# Designing a nanobody against a Streptomyces MarR family regulator

The starting design is a 126-residue nanobody (VHH) directed at a MarR family winged helix-turn-helix transcriptional regulator from Streptomyces. All structures and outcomes described here are model predictions, and none is an experimental measurement. Residues are numbered sequentially along each chain, without an antibody numbering scheme.

Target sequence: MSGVSEARPSQSIGHVAAGLVACLPALNRSIERGIAGQLPYPKLPERQLALLQYVAEHDGATVHKAAGALRMMPNNVSALVTRLTEAGLLERHQDDTDRRVAHLRVTAKARQRISEVEDIAAAQLASALRTLTDGDLEALGSALGALEALTRRLRDHCA

Starting nanobody: QVQLVESGGGLVQPGGSLRLSCAASGSIFRDVDMGWYRQAPGKQRELVAHIKSNGNADYADSVKGRFTISRDNAKNTVYLQMNSLKPEDTAVYYCNEYRRSPSGRLIRGGGFEDSWGQGTQVTVSS

A model of the two together, with the target as the first chain:
Amino acid sequence: MSGVSEARPSQSIGHVAAGLVACLPALNRSIERGIAGQLPYPKLPERQLALLQYVAEHDGATVHKAAGALRMMPNNVSALVTRLTEAGLLERHQDDTDRRVAHLRVTAKARQRISEVEDIAAAQLASALRTLTDGDLEALGSALGALEALTRRLRDHCA
Amino acid sequence: QVQLVESGGGLVQPGGSLRLSCAASGSIFRDVDMGWYRQAPGKQRELVAHIKSNGNADYADSVKGRFTISRDNAKNTVYLQMNSLKPEDTAVYYCNEYRRSPSGRLIRGGGFEDSWGQGTQVTVSS
């Protein structure tokens, strides 16, 4: 009887959307709370961390490209860049042909900060994942590629 | 799956030099960033140097001008040339890789629990 479910196409989309809306914020809050509780210093504000991660992944990005990708106004990204540069987490490199354009790079200090946050989050998730059934763990593993694809689709459609 | 083996550590006097090597086994070395880390007793592991797949590098402030990271994609090897060594550089040195997920995120290679090898000891004696 479960093999003849009528939920395959349209109920599957609505069901999955509702489920993600319900569970992703709670999951994210649990991870963020754990990070904050284990870092020996204040966690970077989320927008600062997001900009650092973006630049770490897109070496040489301009403020304009970062603003588009993060869905932020360029003024706000420029203010973040200034703050992060003063903290030694970003560097500006002027374009060779247009001095009004700066290319952004993260510093080793920034990579260390990102790595520390990721290590804490991964350790907490690994601990929790060990308590799941083998079936649940397998289901989560199978879903990772799909979740990344969905994230890309959402990012691209908000241009 | 990539395995990473560190070598080239040893005992050296202050002001001396060492060259560390990190040999990677696997077919995807060209597409990954690589990093050298170090951990002194009782301290947290810290990033020393990072090199992108395109060869661009960045360094911790404590080693800028003294250490140089480089890569030889044909040999699947990353090097750390350490000059003007100081007693403060004494640590176990580890390499690790960063992979891109399908969404473009940089993720440290292997699982987080087992991504680190044995490392190679560098001792700078006074």

The nanobody's framework residues Arg45 and Leu47 hydrogen-bond through the backbone to target Gln112. In CDR2, His50 and Asp58 engage target Arg111, while Lys52 pairs with Asp59 in a target loop. CDR3 spreads across several helices: Arg100, Arg105 and Leu106 meet target Glu57, Arg108 pairs with target Asp119, and Pro102 reaches target Glu148.

Each candidate carries substitutions in the nanobody and is compared with the template, the best design up to that point.

1. The candidate S101D+L106I alters CDR3, where Ser101 grazes target Glu148 and Leu106 rests against target Glu57 with a backbone hydrogen bond. Predicted binding is reduced, and the template stays. The candidate cannot be placed reliably. Aspartate may be repelled by Glu148, or the β-branched isoleucine may strain the loop.

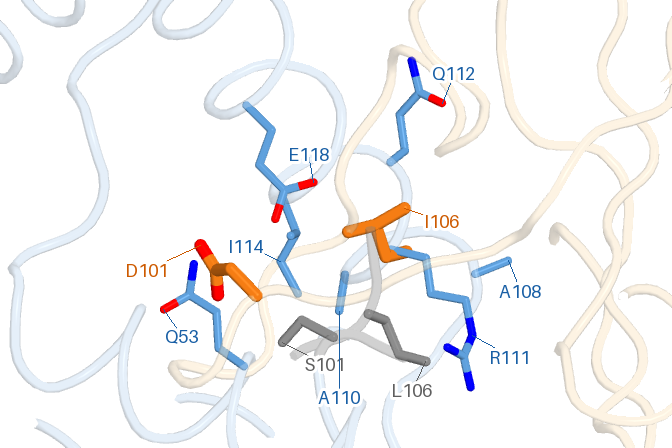
S101D+L106I is overlaid on the template's pose near target Gln53, Arg111 and Glu118, with old side chains gray, new ones orange and target residues blue. These views use one predicted model apiece and draw its polar contacts as dashes; the text follows the consensus of the predictions, so the two can differ.

2. In K52T+Y98W, the outgoing Lys52 forms a salt bridge with target Asp59 but lies near the positive target Arg111; Tyr98 in CDR3 has no steady contact. Predicted binding is greatly improved, and this becomes the template. Thr52 still touches Asp59, Trp98 brushes target Ser115, and nanobody Asn56 gains contacts with target Asp59 and Arg105, although nanobody Glu113 loses its salt bridge to target Arg130. Relief of charge repulsion is a plausible cause, but the tryptophan may share the credit.

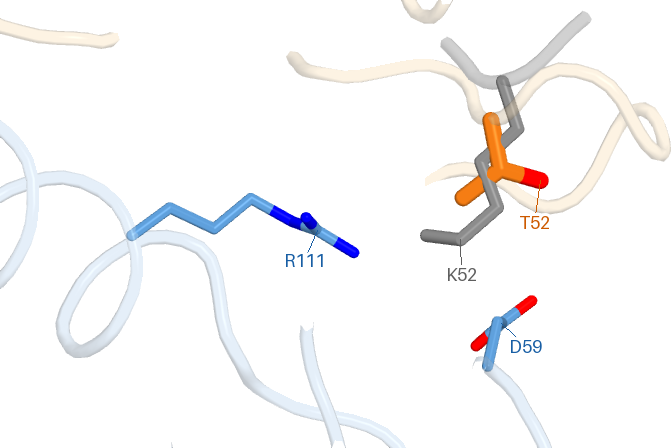
K52T is shown with target Asp59 and Arg111.

3. L106M+G111L replaces Leu106, now only lightly touching target Ala56, Glu57 and Arg111, and Gly111, which has no steady contact. Predicted binding is essentially unchanged, so neither substitution is kept. Met106 lies against target Glu57 and Leu111 against target Glu118, yet these closer contacts bring no evident net gain.

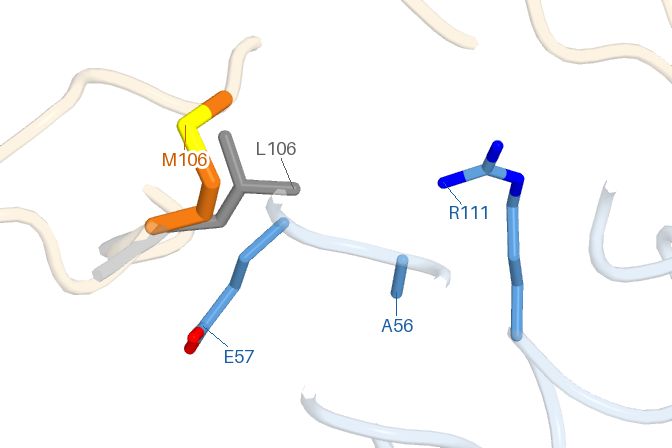
L106M is shown with target Ala56, Glu57 and Arg111.

4. T52K+S101N exchanges the threonine beside target Asp59 and the serine at the edge of target Glu148. The result is greatly reduced predicted binding, and the template stands. Lys52 again sits near target Arg111, this time without a salt bridge to Asp59. Nanobody Asn56 loses its contacts, and framework Lys64 its pairing with target Glu91. Since Asn101 touches Glu148 as faintly as serine did, lysine is the likelier culprit.

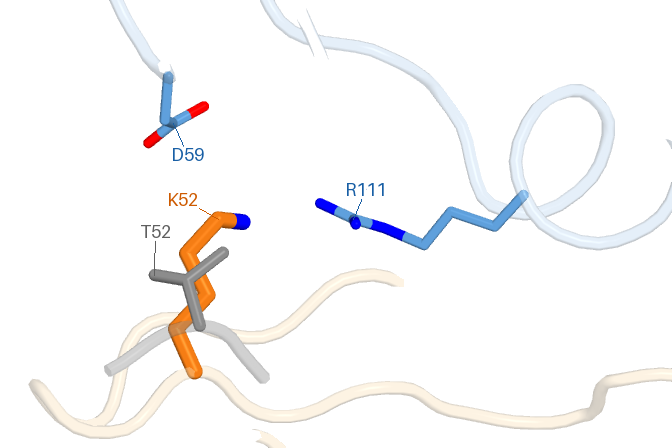
T52K is shown with target Asp59 and Arg111.

5. W98Y+R105Y changes Trp98, in slight contact with target Ser115, and nanobody Arg105, which forms salt bridges with target Glu57 and Glu118. Predicted binding is greatly reduced, and both are dropped. No dependable complex emerges. Tyrosine cannot supply a positive charge between two glutamates, which may explain the loss, though the smaller ring at 98 could contribute.

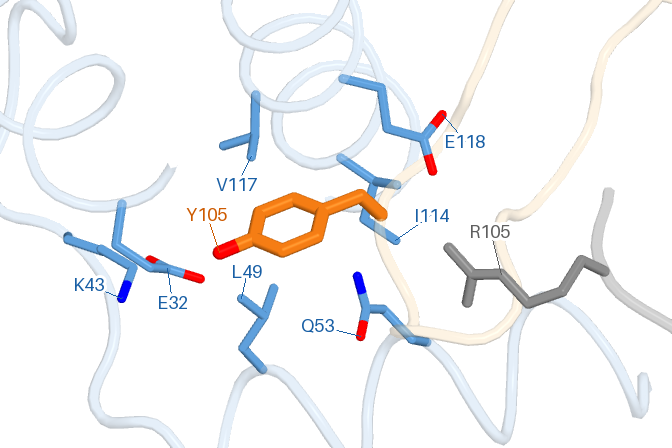
R105Y is overlaid on the template's pose near target Gln53, Ile114 and Glu118.

6. P102V+R105Q replaces the same bridging arginine along with Pro102, which skims target Glu148 and Arg152. The template is retained because predicted binding is greatly reduced. The binding geometry is uncertain. Glutamine is polar but uncharged, so it probably serves the glutamates poorly, and removing proline may also loosen CDR3.

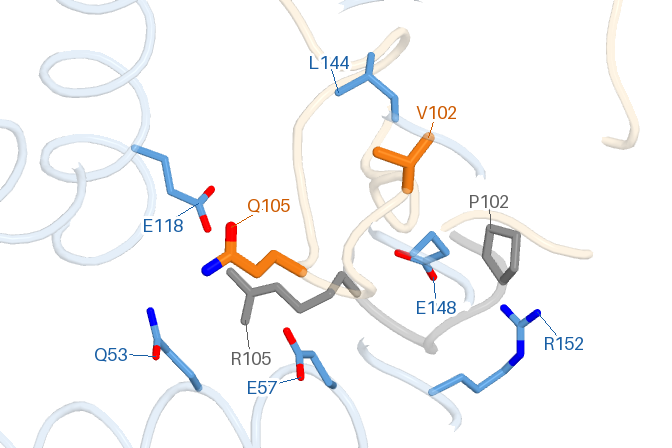
P102V+R105Q is overlaid on the template's pose near target Glu57, Glu118, Glu148 and Arg152.

7. H50D+P102Y+G104R+R108L spans CDR2 and CDR3. His50 hydrogen-bonds to target Arg111, Pro102 and Gly104 lightly touch target Glu148 and Glu57 respectively, and Arg108 pairs with target Asp119. Predicted binding is reduced, and the candidate is set aside. The nanobody adopts a different pose, with Asp50 meeting target Pro45, Arg47 and Gln48, and Arg104 touching target Val21. Tyr102 and Leu108 find no steady partners. Losing the His50 and Arg108 interactions may have released the original pose.

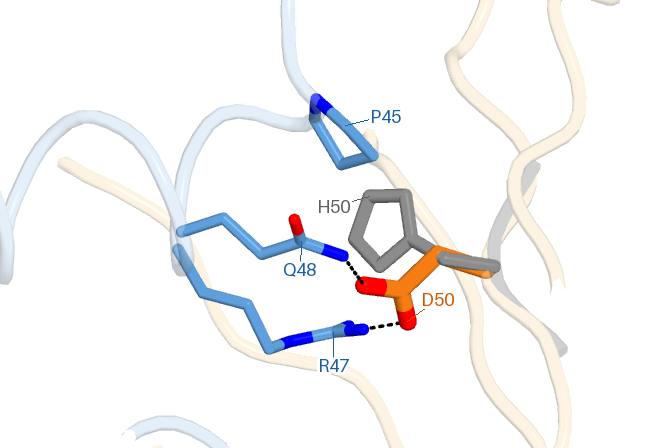
H50D is shown with target Pro45, Arg47 and Gln48, with the old binder overlaid on the new pose.

8. G111L+F112Y alters neighbors in CDR3: Gly111, without a steady partner, and Phe112, which lies against target Ala122. Here predicted binding is improved, and the candidate becomes the template. Leu111 covers target Glu118 and Ala122, Tyr112 makes no steady contact, and nanobody Pro102 settles against target Glu148. Leucine may usefully bury this helix surface, but it brought no gain alongside L106M, so its benefit appears to depend on context.

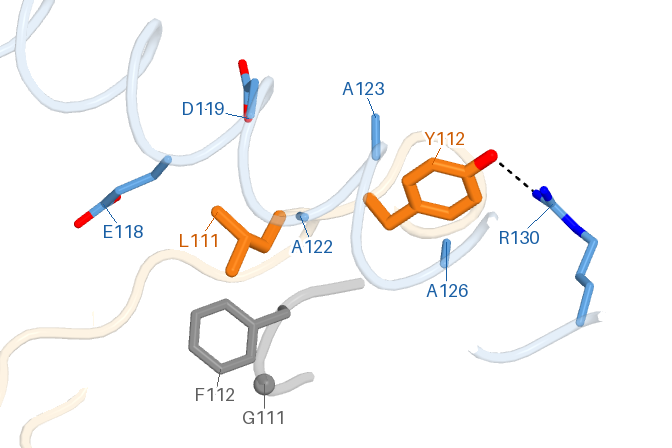
G111L+F112Y is shown with target Glu118, Asp119 and Ala122, with the old binder overlaid on the new pose.

9. R100H+S103Q replaces Arg100, which hydrogen-bonds to the backbone of target Glu57, and Ser103, which touches target Thr151 and makes a backbone hydrogen bond with target Arg155. Predicted binding is greatly reduced, leaving the template in place. The model settles on no convincing arrangement. Histidine may be too short to reach Glu57, and glutamine too large for the serine's site.

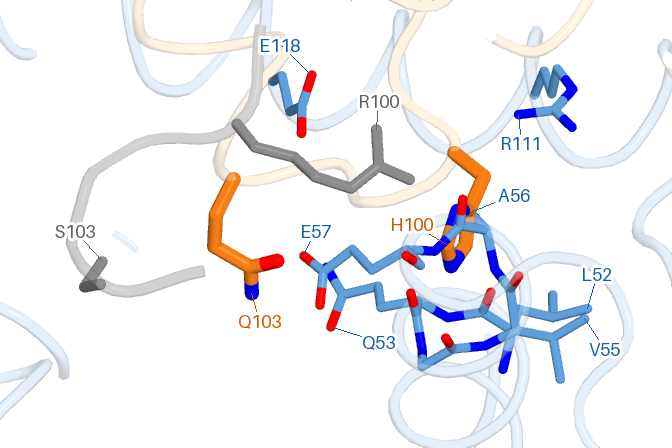
R100H+S103Q is overlaid on the template's pose near target Ala56, Glu57 and Arg111.

10. In D58T+G104H, the outgoing Asp58 pairs with target Arg111 and hydrogen-bonds to the backbone of target Ala108, while Gly104 grazes target Glu57 and Arg155. With predicted binding greatly reduced, neither is carried forward. The candidate's position is unresolved. Threonine removes the charge facing Arg111, and histidine may crowd a turn suited to glycine; either could be responsible.

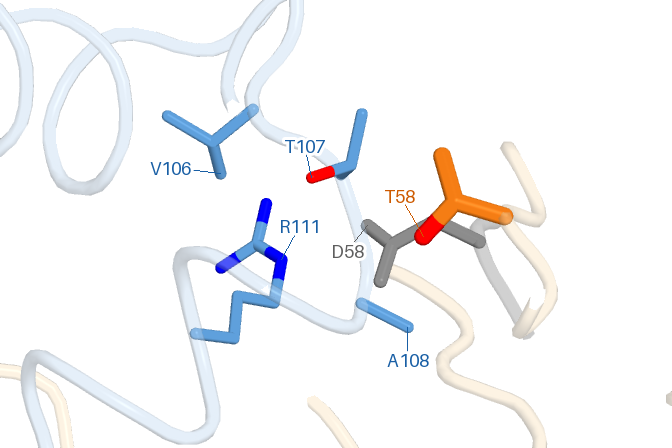
D58T is shown with target Val106, Thr107, Ala108 and Arg111.

11. I28D+N54R+L106M+G109S touches all three CDRs. Ile28 and Gly109 lack steady contacts, Asn54 brushes target Asp59, and Leu106 lies on target Glu57. Predicted binding is improved, and all four enter the template. Arg54 now lies against Asp59 and hydrogen-bonds to its backbone. Met106 preserves leucine's contacts, while Asp28 and Ser109 gain none. A long positive side chain suits the acidic loop, making Arg54 the likeliest contributor, although it is not tested alone.

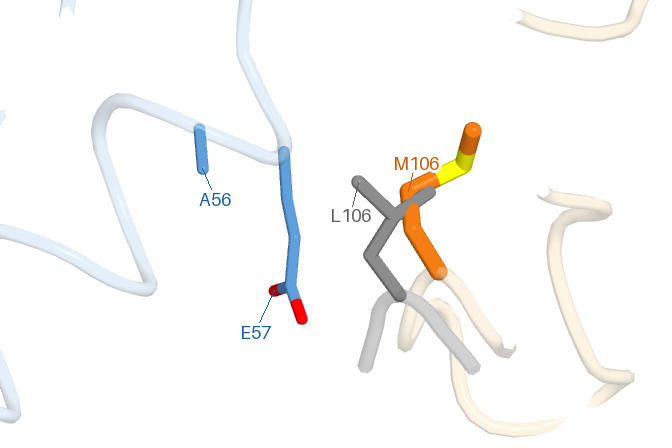
L106M is shown with target Ala56 and Glu57.

12. W98Y+S101L+M106L+S109G restores three starting residues and puts leucine at 101. Beforehand, Trp98 and Ser101 skim target Ser115 and Glu148 respectively, Met106 holds target Glu57, and Ser109 has no steady partner. Predicted binding is reduced, so the template is kept. Leu101 contacts Glu148, but Tyr98 makes no steady contact and Leu106 lacks the backbone hydrogen bond. Target Ser115 trades a hydrogen bond with nanobody Tyr37 for one with nanobody Arg108. Several small losses may be adding up.

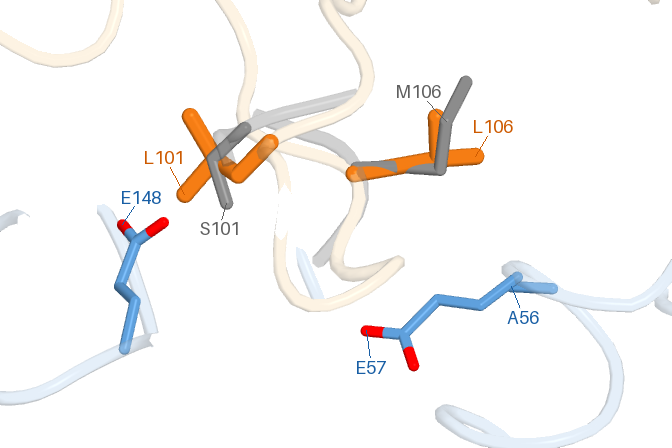
S101L+M106L is shown with target Ala56, Glu57 and Glu148.

13. R105N+L111F replaces the arginine spanning target Glu57 and Glu118 and the leucine covering target Glu118 and Ala122. This pair leaves predicted binding greatly reduced and is discarded. Asn105 hydrogen-bonds to target Arg155 instead, Phe111 retains only Ala122, and nanobody Ser103 loses its backbone bond to target Glu148. As with tyrosine and glutamine at 105, the missing positive charge is a likely cause.

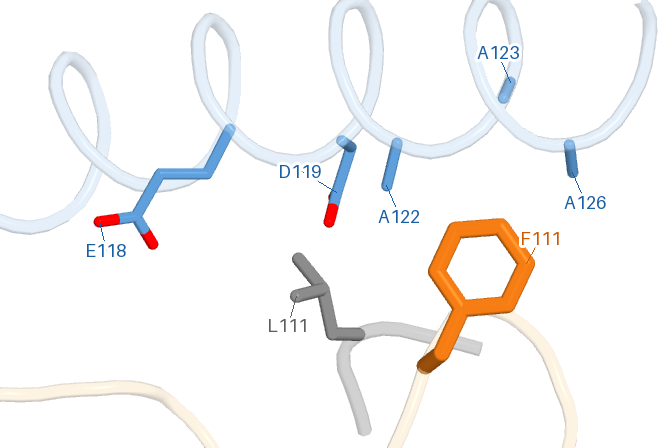
L111F is shown with target Glu118, Asp119 and Ala122.

14. D33V+S101R changes two lightly engaged residues, Asp33 in CDR1 near target Ala56 and Arg111, and Ser101 near target Glu148. Predicted binding is improved, making this the template. Val33 lies against target Arg111, and Arg101 forms a salt bridge with Glu148. Nanobody Leu47 and His50 add contacts, while Tyr37 and Arg45 lose hydrogen bonds and Asp58 loses its salt bridge. The new charge pair, together with valine's cover of Arg111, plausibly outweighs those losses.

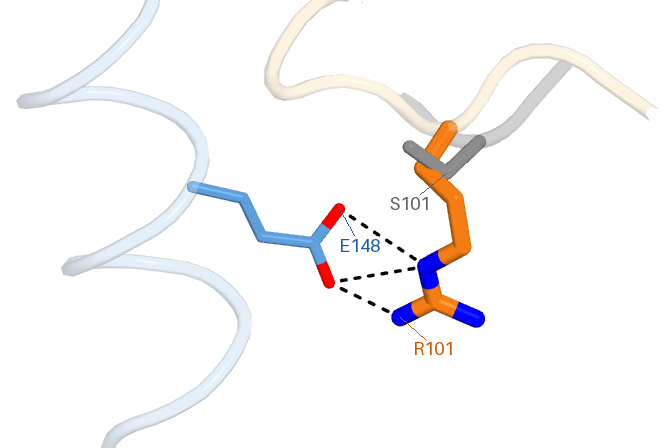
S101R is shown with target Glu148.

15. M106V+L111I replaces Met106, on target Glu57, and Leu111, on target Glu118, Asp119 and Ala122. Predicted binding is greatly reduced, and the template holds. No reliable placement is found. Both new residues are hydrophobic but branch next to the backbone, which may distort CDR3; the candidate with isoleucine at 106 also lacked a clear pose.

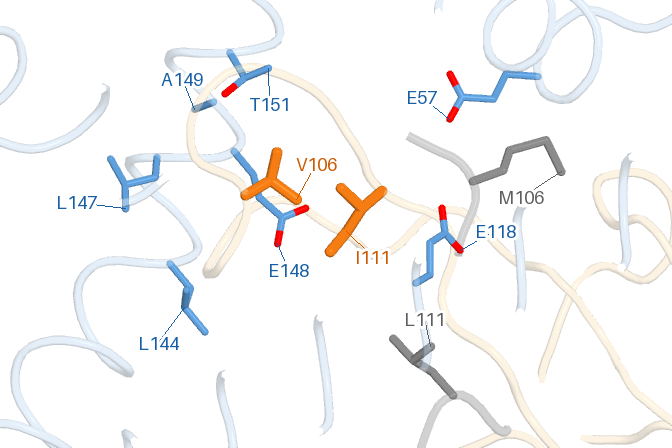
M106V+L111I is overlaid on the template's pose near target Glu57, Glu118 and Glu148.

16. S103T+R105F alters Ser103, which nestles against target Glu148 and Thr151 with backbone hydrogen bonds to Glu148 and Arg155, and the arginine bridging target Glu57 and Glu118. The outcome is greatly reduced predicted binding, and both are rejected. The complex is poorly defined. Phenylalanine cannot form either salt bridge, and threonine's extra methyl group may crowd the helix.

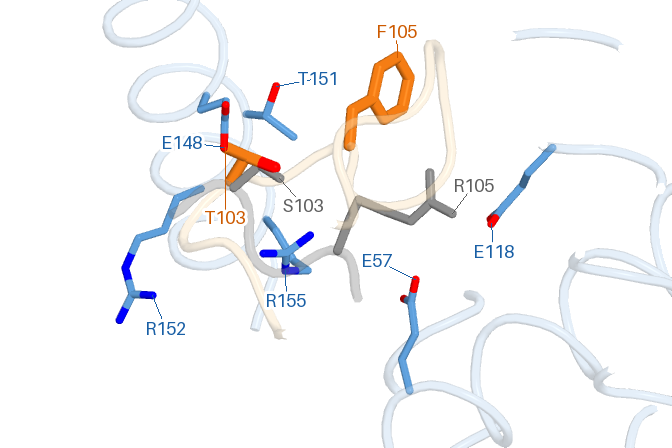
S103T+R105F is overlaid on the template's pose near target Glu57, Glu118, Glu148 and Thr151.

17. R100T+R101Q removes adjacent arginines, one bonded to the backbone of target Glu57 and the other paired with target Glu148. Predicted binding is greatly reduced, and the template remains. Neither replacement makes a steady contact. Nanobody Ser103 also releases Glu148, and His50 loses its hydrogen bond to target Arg111, suggesting that the arginines help hold the wider interface in position.

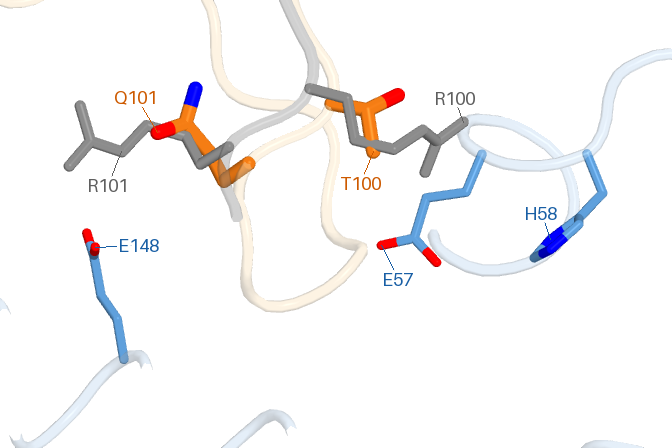
R100T+R101Q is shown with target Glu57, His58 and Glu148.

18. R54G+S103G trims away Arg54, now in a salt bridge with target Asp59, and the serine against target Glu148 and Thr151. Again predicted binding is greatly reduced, and the template is kept. Gly54 has no steady contact, and Gly103 only brushes Thr151. Nanobody Arg101 stops lying against Glu148, and nanobody Arg105 loses its bridge to target Glu57. Lost side chains and added flexibility probably both matter.

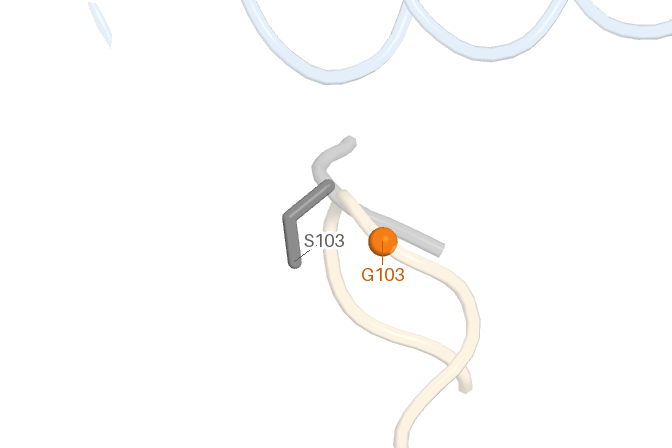
S103G is shown with the old binder overlaid on the new pose and no target residue near enough to draw.

The best design is candidate 14, which carries I28D+D33V+K52T+N54R+Y98W+S101R+L106M+G109S+G111L+F112Y. Its predicted binding is greatly improved over the start, and its interface is modelled with confidence.

Final nanobody: QVQLVESGGGLVQPGGSLRLSCAASGSDFRDVVMGWYRQAPGKQRELVAHITSRGNADYADSVKGRFTISRDNAKNTVYLQMNSLKPEDTAVYYCNEWRRRPSGRMIRSGLYEDSWGQGTQVTVSS

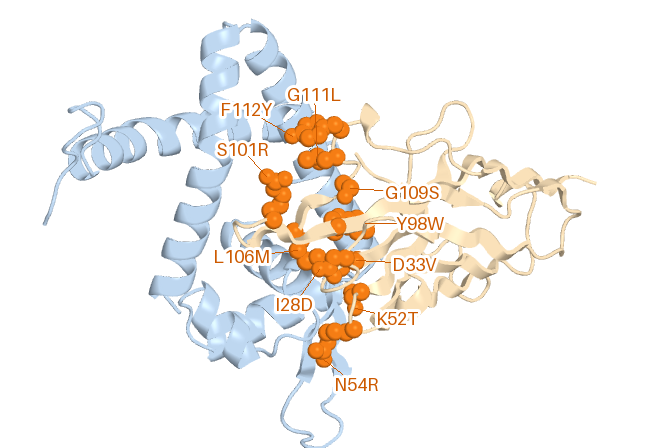
The whole final complex is shown with the target pale blue, the nanobody pale orange and the side chains that differ from the start as orange spheres.

The predictions favor a binder that meets this target's acidic residues with arginines: position 105 between Glu57 and Glu118, 101 at Glu148, 108 at Asp119, 54 at Asp59, and 100 at the Glu57 backbone. Around target Arg111 they favor uncharged side chains, with nanobody Val33, Leu47, His50 and Trp98 covering it and Thr52 hydrogen-bonding to target Asp59 nearby. Nanobody Asn56 and Asp58 add hydrogen bonds to target Arg105 and the Ala108 backbone, respectively.

Elsewhere in CDR3, the preferred residues are proline at 102 and a small serine at 103 against the helix bearing target Glu148, methionine at 106 against target Glu57, and leucine at 111 over target Glu118 and Ala122. The predictions argue against lysine at 52, neutral replacements for the interface arginines, β-branched residues at 106 or 111, bulk at 104, and either enlarging or removing the side chain at 103. Because every candidate combines substitutions, these preferences for individual positions remain inferences.